# Designing a minibinder for Flavobacterium ParE

The target is the plasmid stabilization system protein ParE from Flavobacterium.

Target sequence: MVFKVFLLPLAKKEINESIDFYESKRKGLGKEFLIHLTSYIKILKVYPHICAIKKLPHYRELPLKKFPFVIIFEISQNEVIVHSVFHTSRNSHKKP

Starting binder sequence: SVEEIIRELRRNEGFTPEDIVRALYLVFGFDPDEILEEAIRQGIDDEAEVRRALVNAAAERARIFAEVAEEARGLSPEETRDLLWEVAEQ

A model of the two together, with the target as the first chain:
Amino acid sequence: MVFKVFLLPLAKKEINESIDFYESKRKGLGKEFLIHLTSYIKILKVYPHICAIKKLPHYRELPLKKFPFVIIFEISQNEVIVHSVFHTSRNSHKKP
Amino acid sequence: SVEEIIRELRRNEGFTPEDIVRALYLVFGFDPDEILEEAIRQGIDDEAEVRRALVNAAAERARIFAEVAEEARGLSPEETRDLLWEVAEQ
């Protein structure tokens, strides 16, 4: 079964900021981040329940392997709702 | 950790050994040898099944990443971002 993944406004903002940051460090690095992130979104569309609930009542986390980010999401009916694509070197108390 | 994830998945979710291996490798990217050692330690005693699941998970992960890289071939970062939006909504 394939889930629709809905990226909330905060997540989209964080993605755009990360693209700009990585492109400023090296041309093409933002694209590498996007390819990596998109691959994880494809995984979430098929296997969202494998990620255990980390924060009650419903939030789950999926860390990216090659970039210091965590996808923070929940599952509602047949949708994956991504609340944040959170940079793990930021202060953890600012997680949604 | 591998130990915590296996314990959590076995306790309350009814996941098969294949599902557990898929989670550890495909989703979280843990080392195959570490996955095998801990699975056996926790009582998943069909080593051949665990090894087969690892091969399948590795192939699936490689396929997914290769597909995205190919879809993004020649795209600008902005176009690749638009690909992400489209993939999510499909």
């Amino acid at each position: 079964m394939v889930f629709k993944v809905f990226l909330l406004p905060l997540a989209k903002k964080e993605i755009n900021e990360s693209i700009d940051f990585y492109e400023s460090k090296r041309k093409g690095l933002g694209k590498e981040f996007l390819i990596h992130l998109t691959s994880y979104i494809k995984i979430l569309k098929v296997y969202p329940h494998i990620c255990a609930i980390k924060k009650l009542p419903h939030y789950r986390e999926l860390p990216l392997k090659k970039f210091p980010f965590v996808i923070i999401f929940e599952i509602s009916q047949n949708e994956v709702i991504v609340h944040s694509v959170f940079h793990t070197s930021r202060n953890s108390h600012k997680k949604p | 950790s591998v130990e915590e994830i296996i314990r959590e998945l076995r306790r309350n979710e009814g996941f098969t050994p294949e599902d557990i291996v898929r989670a550890l490798y495909l989703v979280f990217g843990f080392d195959p040898d570490e996955i095998l050692e801990e699975a056996i330690r926790q009582g998943i005693d069909d080593e051949a099944e665990v090894r087969r699941a690892l091969v399948n998970a590795a192939a699936e992960r490689a396929r997914i990443f290769a597909e995205v890289a190919e879809e993004a071939r020649g795209l600008s970062p902005e176009e690749t971002r638009d690909l992400l939006w489209e993939v999510a909504e499909q």

All structures and effects on binding described here are computed, not measured.

## E89Y

E89Y, at the end of binder helix 5, is predicted to be tolerated. Glu89 only grazes the target, whereas Tyr89 lies against target Phe6 and hydrogen-bonds to Lys12. Elsewhere, binder Phe28 loses target Pro63. The new contacts bring no net advantage, and the starting design remains the parent sequence.

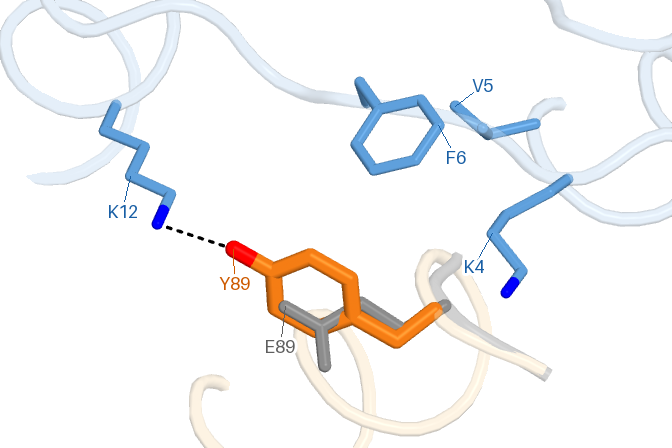
E89Y beside target Lys4, Val5, Phe6 and Lys12, with the old side chain in gray, the new one in orange and target residues in blue. Throughout, dashed lines are the polar contacts of just the one model drawn; only those that persist from model to model count as bonds in the text.

## F28A

The F28A mutant, altered in helix 2, ranks level with the parent sequence and is not adopted. The phenyl ring rests on target Pro63, while alanine has no lasting contact, so this interaction appears dispensable.

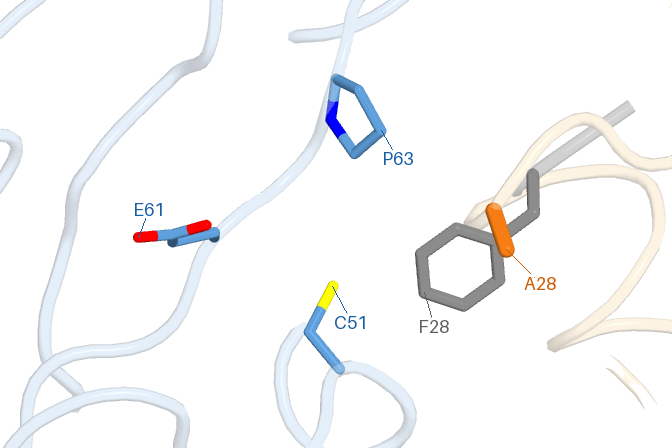
F28A with target Cys51, Glu61 and Pro63.

## A72Y and L84N

Together, A72Y in helix 4 and L84N in helix 5 rank far lower and are discarded. Tyr72 keeps the backbone hydrogen bond to target Lys31 and the contact with Ile35, and also reaches Leu34 and Thr38. Leu84 sits among target Ile15, Leu37, Thr38 and Ile41, whereas Asn84 touches Leu34 and hydrogen-bonds to Thr38. A polar amide probably suits this largely hydrophobic patch poorly, although neither change is tested alone.

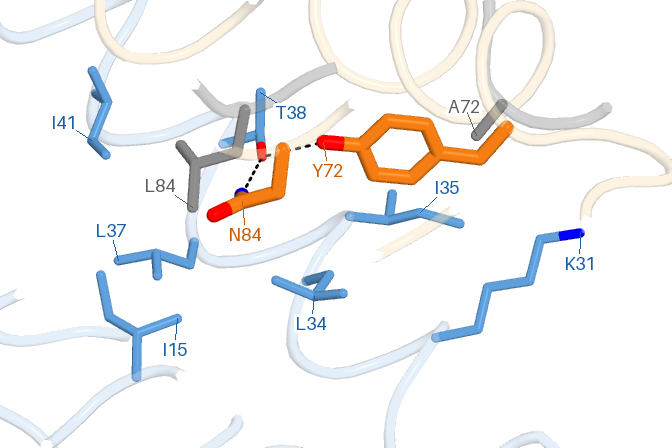
A72Y and L84N among target Ile15, Lys31, Leu34, Ile35, Leu37, Thr38 and Ile41.

## E60W

E60W, in helix 4, is predicted to boost binding. Glu60 touches and hydrogen-bonds to target Tyr47; Trp60 instead covers target Ile43 and Val46, a nonpolar surface that plausibly suits an indole better than a carboxylate. Binder Glu8 and Phe28 also gain target Ile53, and binder Phe15 gains Ala52. In exchange, binder Leu26 loses target Ile43 and Tyr47, and Phe28 leaves Pro63. This mutant becomes the parent sequence.

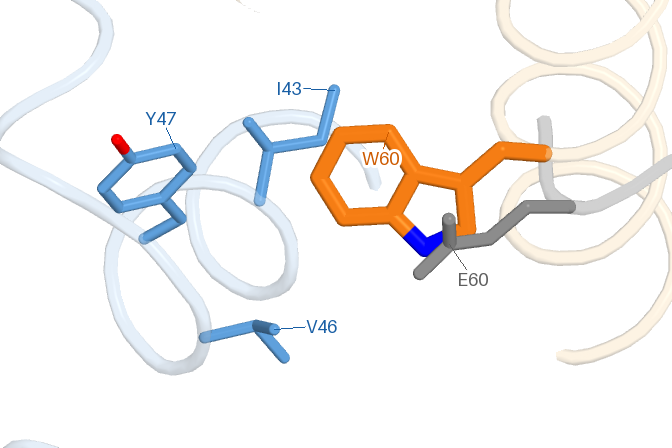
E60W with target Ile43, Val46 and Tyr47.

## P77V

With P77V, at the start of helix 5, the design ranks lower, and the parent sequence stands. Proline and valine both touch target Glu23, so the local contacts do not explain the result. Farther away, binder Arg22 gains a hydrogen bond to target Tyr47, but binder Glu8, Phe15 and Phe28 lose their hold on the target loop at Ala52 and Ile53.

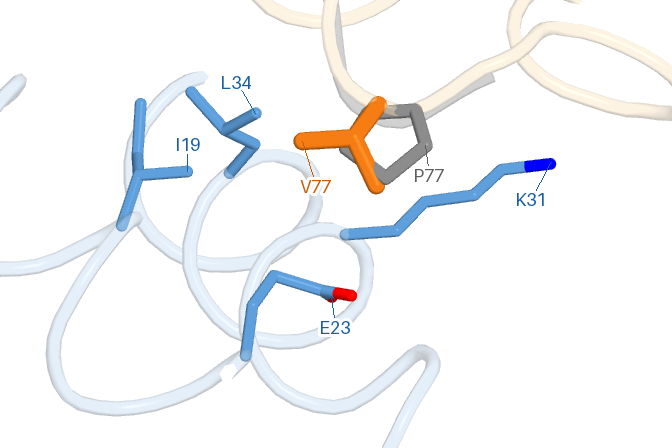
P77V with target Ile19, Glu23, Lys31 and Leu34.

## P77V and W85L

Combining P77V with W85L in helix 5 is predicted to be damaging, and the pair is dropped. Val77 retains target Glu23. Trp85 spans target Leu7, Lys12 and Ile15, but the smaller Leu85 merely brushes Leu7. Binder Leu84 also loses target Ile15 and Ile41, while Trp60 gains target Tyr47. Thinner hydrophobic packing may contribute, but P77V also ranks lower alone, leaving the cost of W85L uncertain.

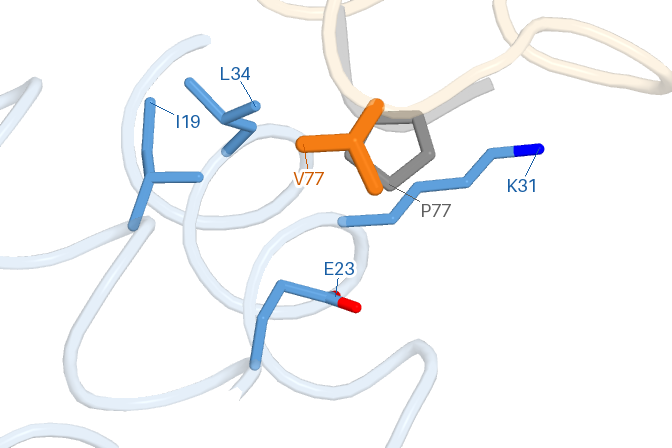
P77V near target Ile19, Glu23, Lys31 and Leu34.

## L26V and A58E

The mutant carrying L26V in helix 2 and A58E in helix 4 ranks worse and is set aside. Leu26 skims target Tyr40 and Leu62, and Val26 skims Tyr40 and Ile43. Neither residue at binder position 58 engages the target steadily. Binder Trp60 gains target Tyr47, so the contacts offer no clear reason for the decline.

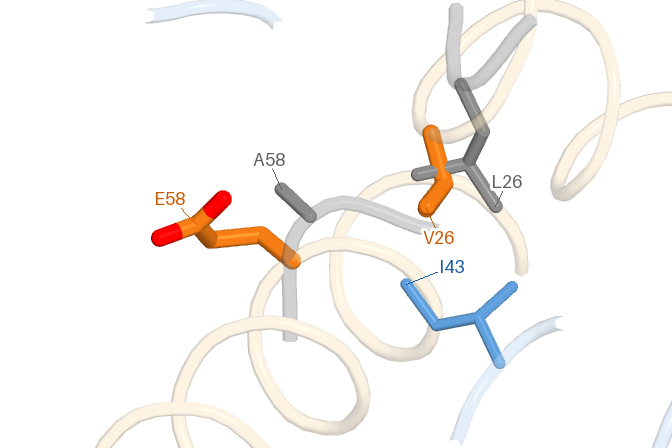
L26V and A58E with target Ile43.

## R73W and L84W

R73W, in the loop after helix 4, and L84W, in helix 5, are jointly predicted to diminish binding sharply. In the parent sequence, Arg73 grazes target Lys31 and Leu84 nestles among target Ile15, Leu37, Thr38 and Ile41. The mutant cannot be placed reliably on the target, so its contacts are unknown. Tryptophan may be too bulky for the leucine site, but R73W could also contribute. Neither is kept.

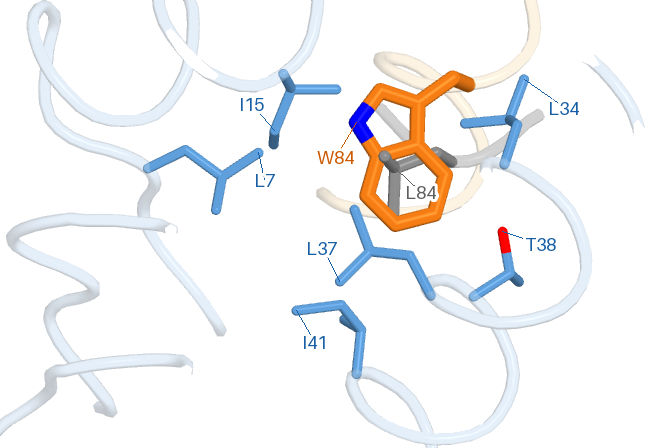
L84W with target Leu7, Ile15, Leu34, Leu37, Thr38 and Ile41.

## A23G and E89R

Pairing A23G in helix 2 with E89R in helix 5 gives a mutant that ranks lower and is not retained. Ala23 rests against target Ile50, which glycine hardly reaches. Arg89, like Glu89, makes only glancing contacts around target Lys4, Val5 and Lys45. Binder Leu9 and Phe28 pick up target Ile50, while binder Glu8, Phe15 and Val27 lose target Ile53, Ala52 and Cys51, respectively. The missing methyl group may unsettle this region, though the pair does not isolate its effect.

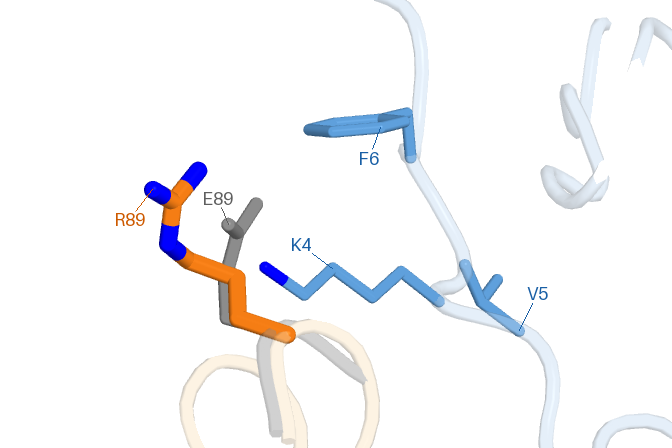
E89R beside target Lys4, Val5 and Phe6.

## F28R

F28R, in helix 2, is predicted to be damaging, so Phe28 stays. Its ring touches target Ile53, whereas arginine brings a positive charge close to target Lys54. Binder Glu8 and Phe15 lose target Ile53 and Ala52, and binder Gln90 loses a backbone hydrogen bond to target Lys45. Because alanine is tolerated here in the starting design, charge repulsion is a likelier cause than loss of the ring.

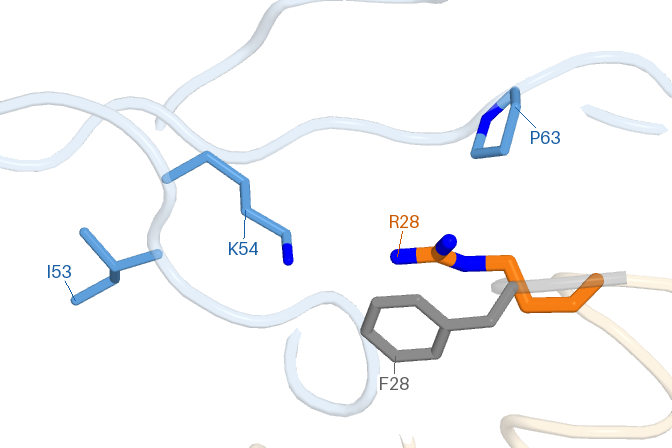
F28R with target Ile53, Lys54 and Pro63.

## I5T

I5T, in helix 1, leaves the ranking essentially unchanged. Neither isoleucine nor the smaller, more polar threonine has a persistent target contact, which fits the neutral result. The parent sequence keeps Ile5.

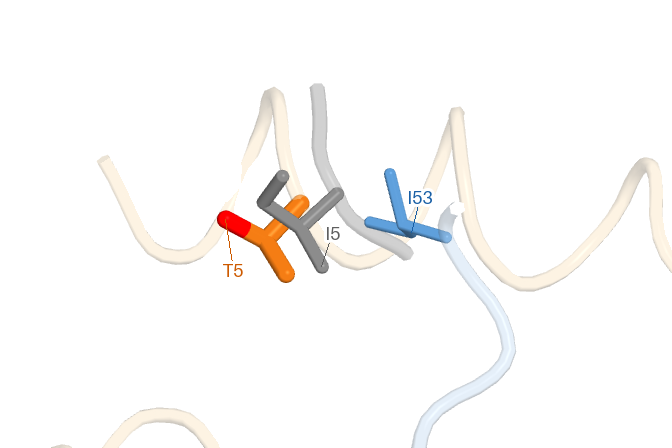
I5T with target Ile53.

## L26F

The helix 2 change L26F ranks worse and is rejected. Leu26 only skims target Tyr40 and Leu62, while Phe26 presses against Ile43 and Ile50. Binder Phe15, however, loses target Ile50. The larger ring may gain its contacts by displacing a neighbor.

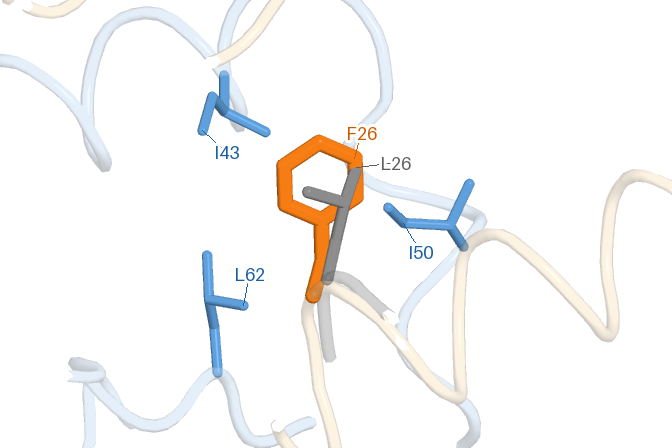
L26F among target Ile43, Ile50 and Leu62.

## L26V and P77V

L26V in helix 2 together with P77V in helix 5 is predicted to be advantageous, and both enter the parent sequence. Locally little changes: Val26 remains marginal, near target Tyr40 and Ile43, and Val77 touches target Glu23 as proline does. The gains lie elsewhere, with binder Trp60, Ile64 and Leu84 reaching target Tyr47, Ile43 and Leu34, respectively. Since P77V ranks lower alone, as does L26V with A58E, the benefit may depend on the combination, perhaps through a subtle reseating of the helices.

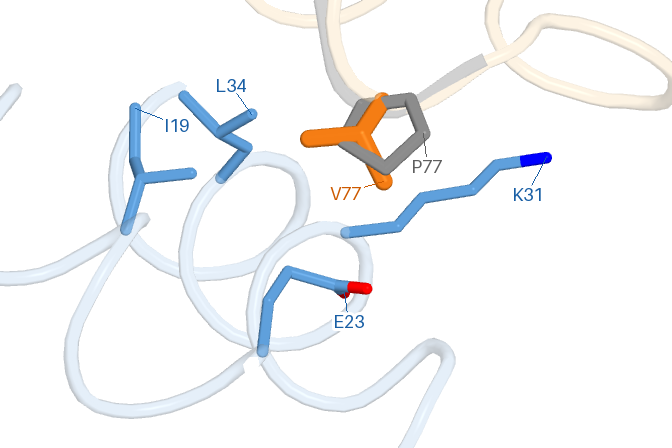
P77V alongside target Ile19, Glu23, Lys31 and Leu34.

## N56E and W60E

N56E and the reversion W60E, both in helix 4, are predicted to diminish binding and are not carried forward. Position 56 has no lasting target contact with either side chain. Glu60 recovers its hydrogen bond to target Tyr47 but gives up the tryptophan's coverage of Ile43 and Val46. Contacts with target Ala52 and Ile53 are also lost, despite gains for binder Leu9 and Val26 on other residues. This agrees with the E60W result, although N56E may play a part.

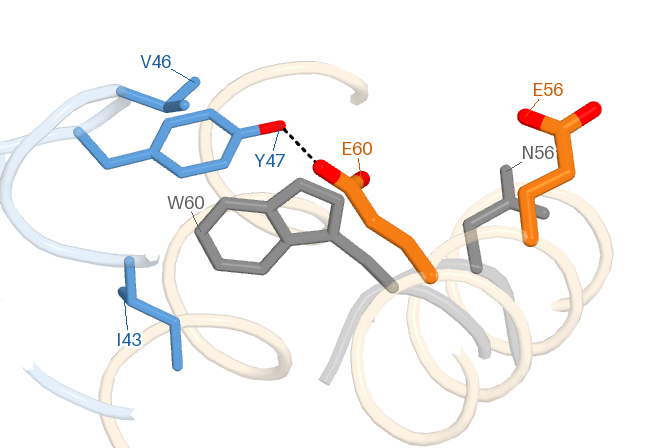
N56E and W60E with target Ile43, Val46 and Tyr47.

## E67D and V68N

The adjacent helix 4 changes E67D and V68N rank far worse, leaving the parent sequence in place. Glu67 forms a salt bridge with target Lys42 that the shorter aspartate does not. Val68 fits against target Ile35, Thr38, Ser39 and Lys42; Asn68 hydrogen-bonds to Ser39 and Lys42 but leaves Ile35 and Thr38. Contacts with target Ala52 and Ile53 are lost too. The new hydrogen bonds apparently cannot offset the combined loss of packing and charge pairing.

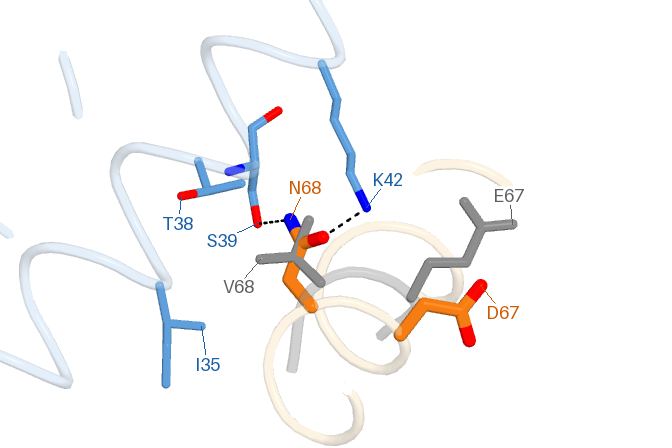
E67D and V68N with target Ile35, Thr38, Ser39 and Lys42.

## A23G

On its own, A23G is predicted to be severely damaging, and Ala23 is retained. Removing the methyl group nearly abolishes this position's contact with target Ile50. Binder Glu8 and Leu9 also lose target Ile53, and binder Phe15 loses Ala52. Glycine probably leaves a gap, and its flexibility may loosen helix 2.

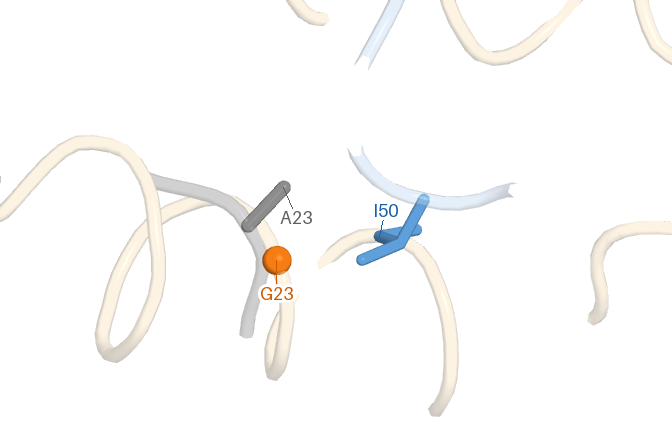
A23G beside target Ile50.

## E37R

The charge reversal E37R, in helix 3, is predicted to be tolerated. Neither side chain engages the target steadily, which probably explains why the charge matters little. The change is not adopted.

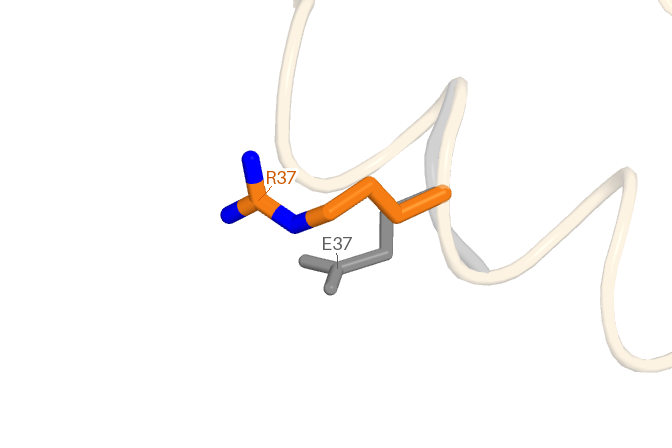
E37R, with no target residue near enough to be drawn.

## The design with L26V, E60W and P77V

The best design carries L26V, E60W and P77V. It ranks far higher than the starting design, and its interface is predicted with confidence.

Final binder sequence: SVEEIIRELRRNEGFTPEDIVRALYVVFGFDPDEILEEAIRQGIDDEAEVRRALVNAAAWRARIFAEVAEEARGLSVEETRDLLWEVAEQ

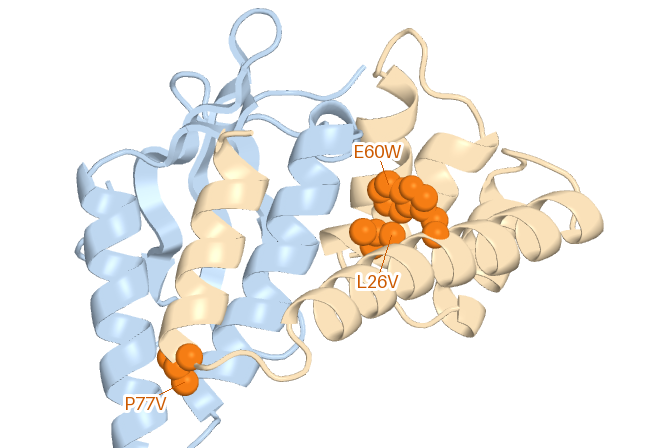
The final complex, with the target in pale blue, the binder in pale orange and the side chains changed by L26V, E60W and P77V as orange spheres.

The predictions favor well-fitted nonpolar side chains along the target's helical surface. These include a large aromatic at binder position 60 over target Ile43, Val46 and Tyr47, and alanine rather than glycine at position 23 against target Ile50. Double mutants suggest, less directly, keeping binder Val68 against target Ile35 and Thr38, Leu84 in the patch around target Ile15, Leu37 and Ile41, and Trp85 over target Leu7. Binder Glu67 and Glu71 supply acidic groups that reach target Lys42. Valines at binder positions 26 and 77 are favored as a pair.

The predictions disfavor arginine at binder position 28 near target Lys54 and phenylalanine at position 26. On the evidence of paired changes, they also disfavor polar or oversized replacements for Leu84, and a shorter acid at 67 combined with a polar residue at 68. Many lower-ranking mutants lose contacts with target Ala52 and Ile53, so the predictions favor preserving the fit to this loop and the hydrophobic packing over trading either for extra hydrogen bonds.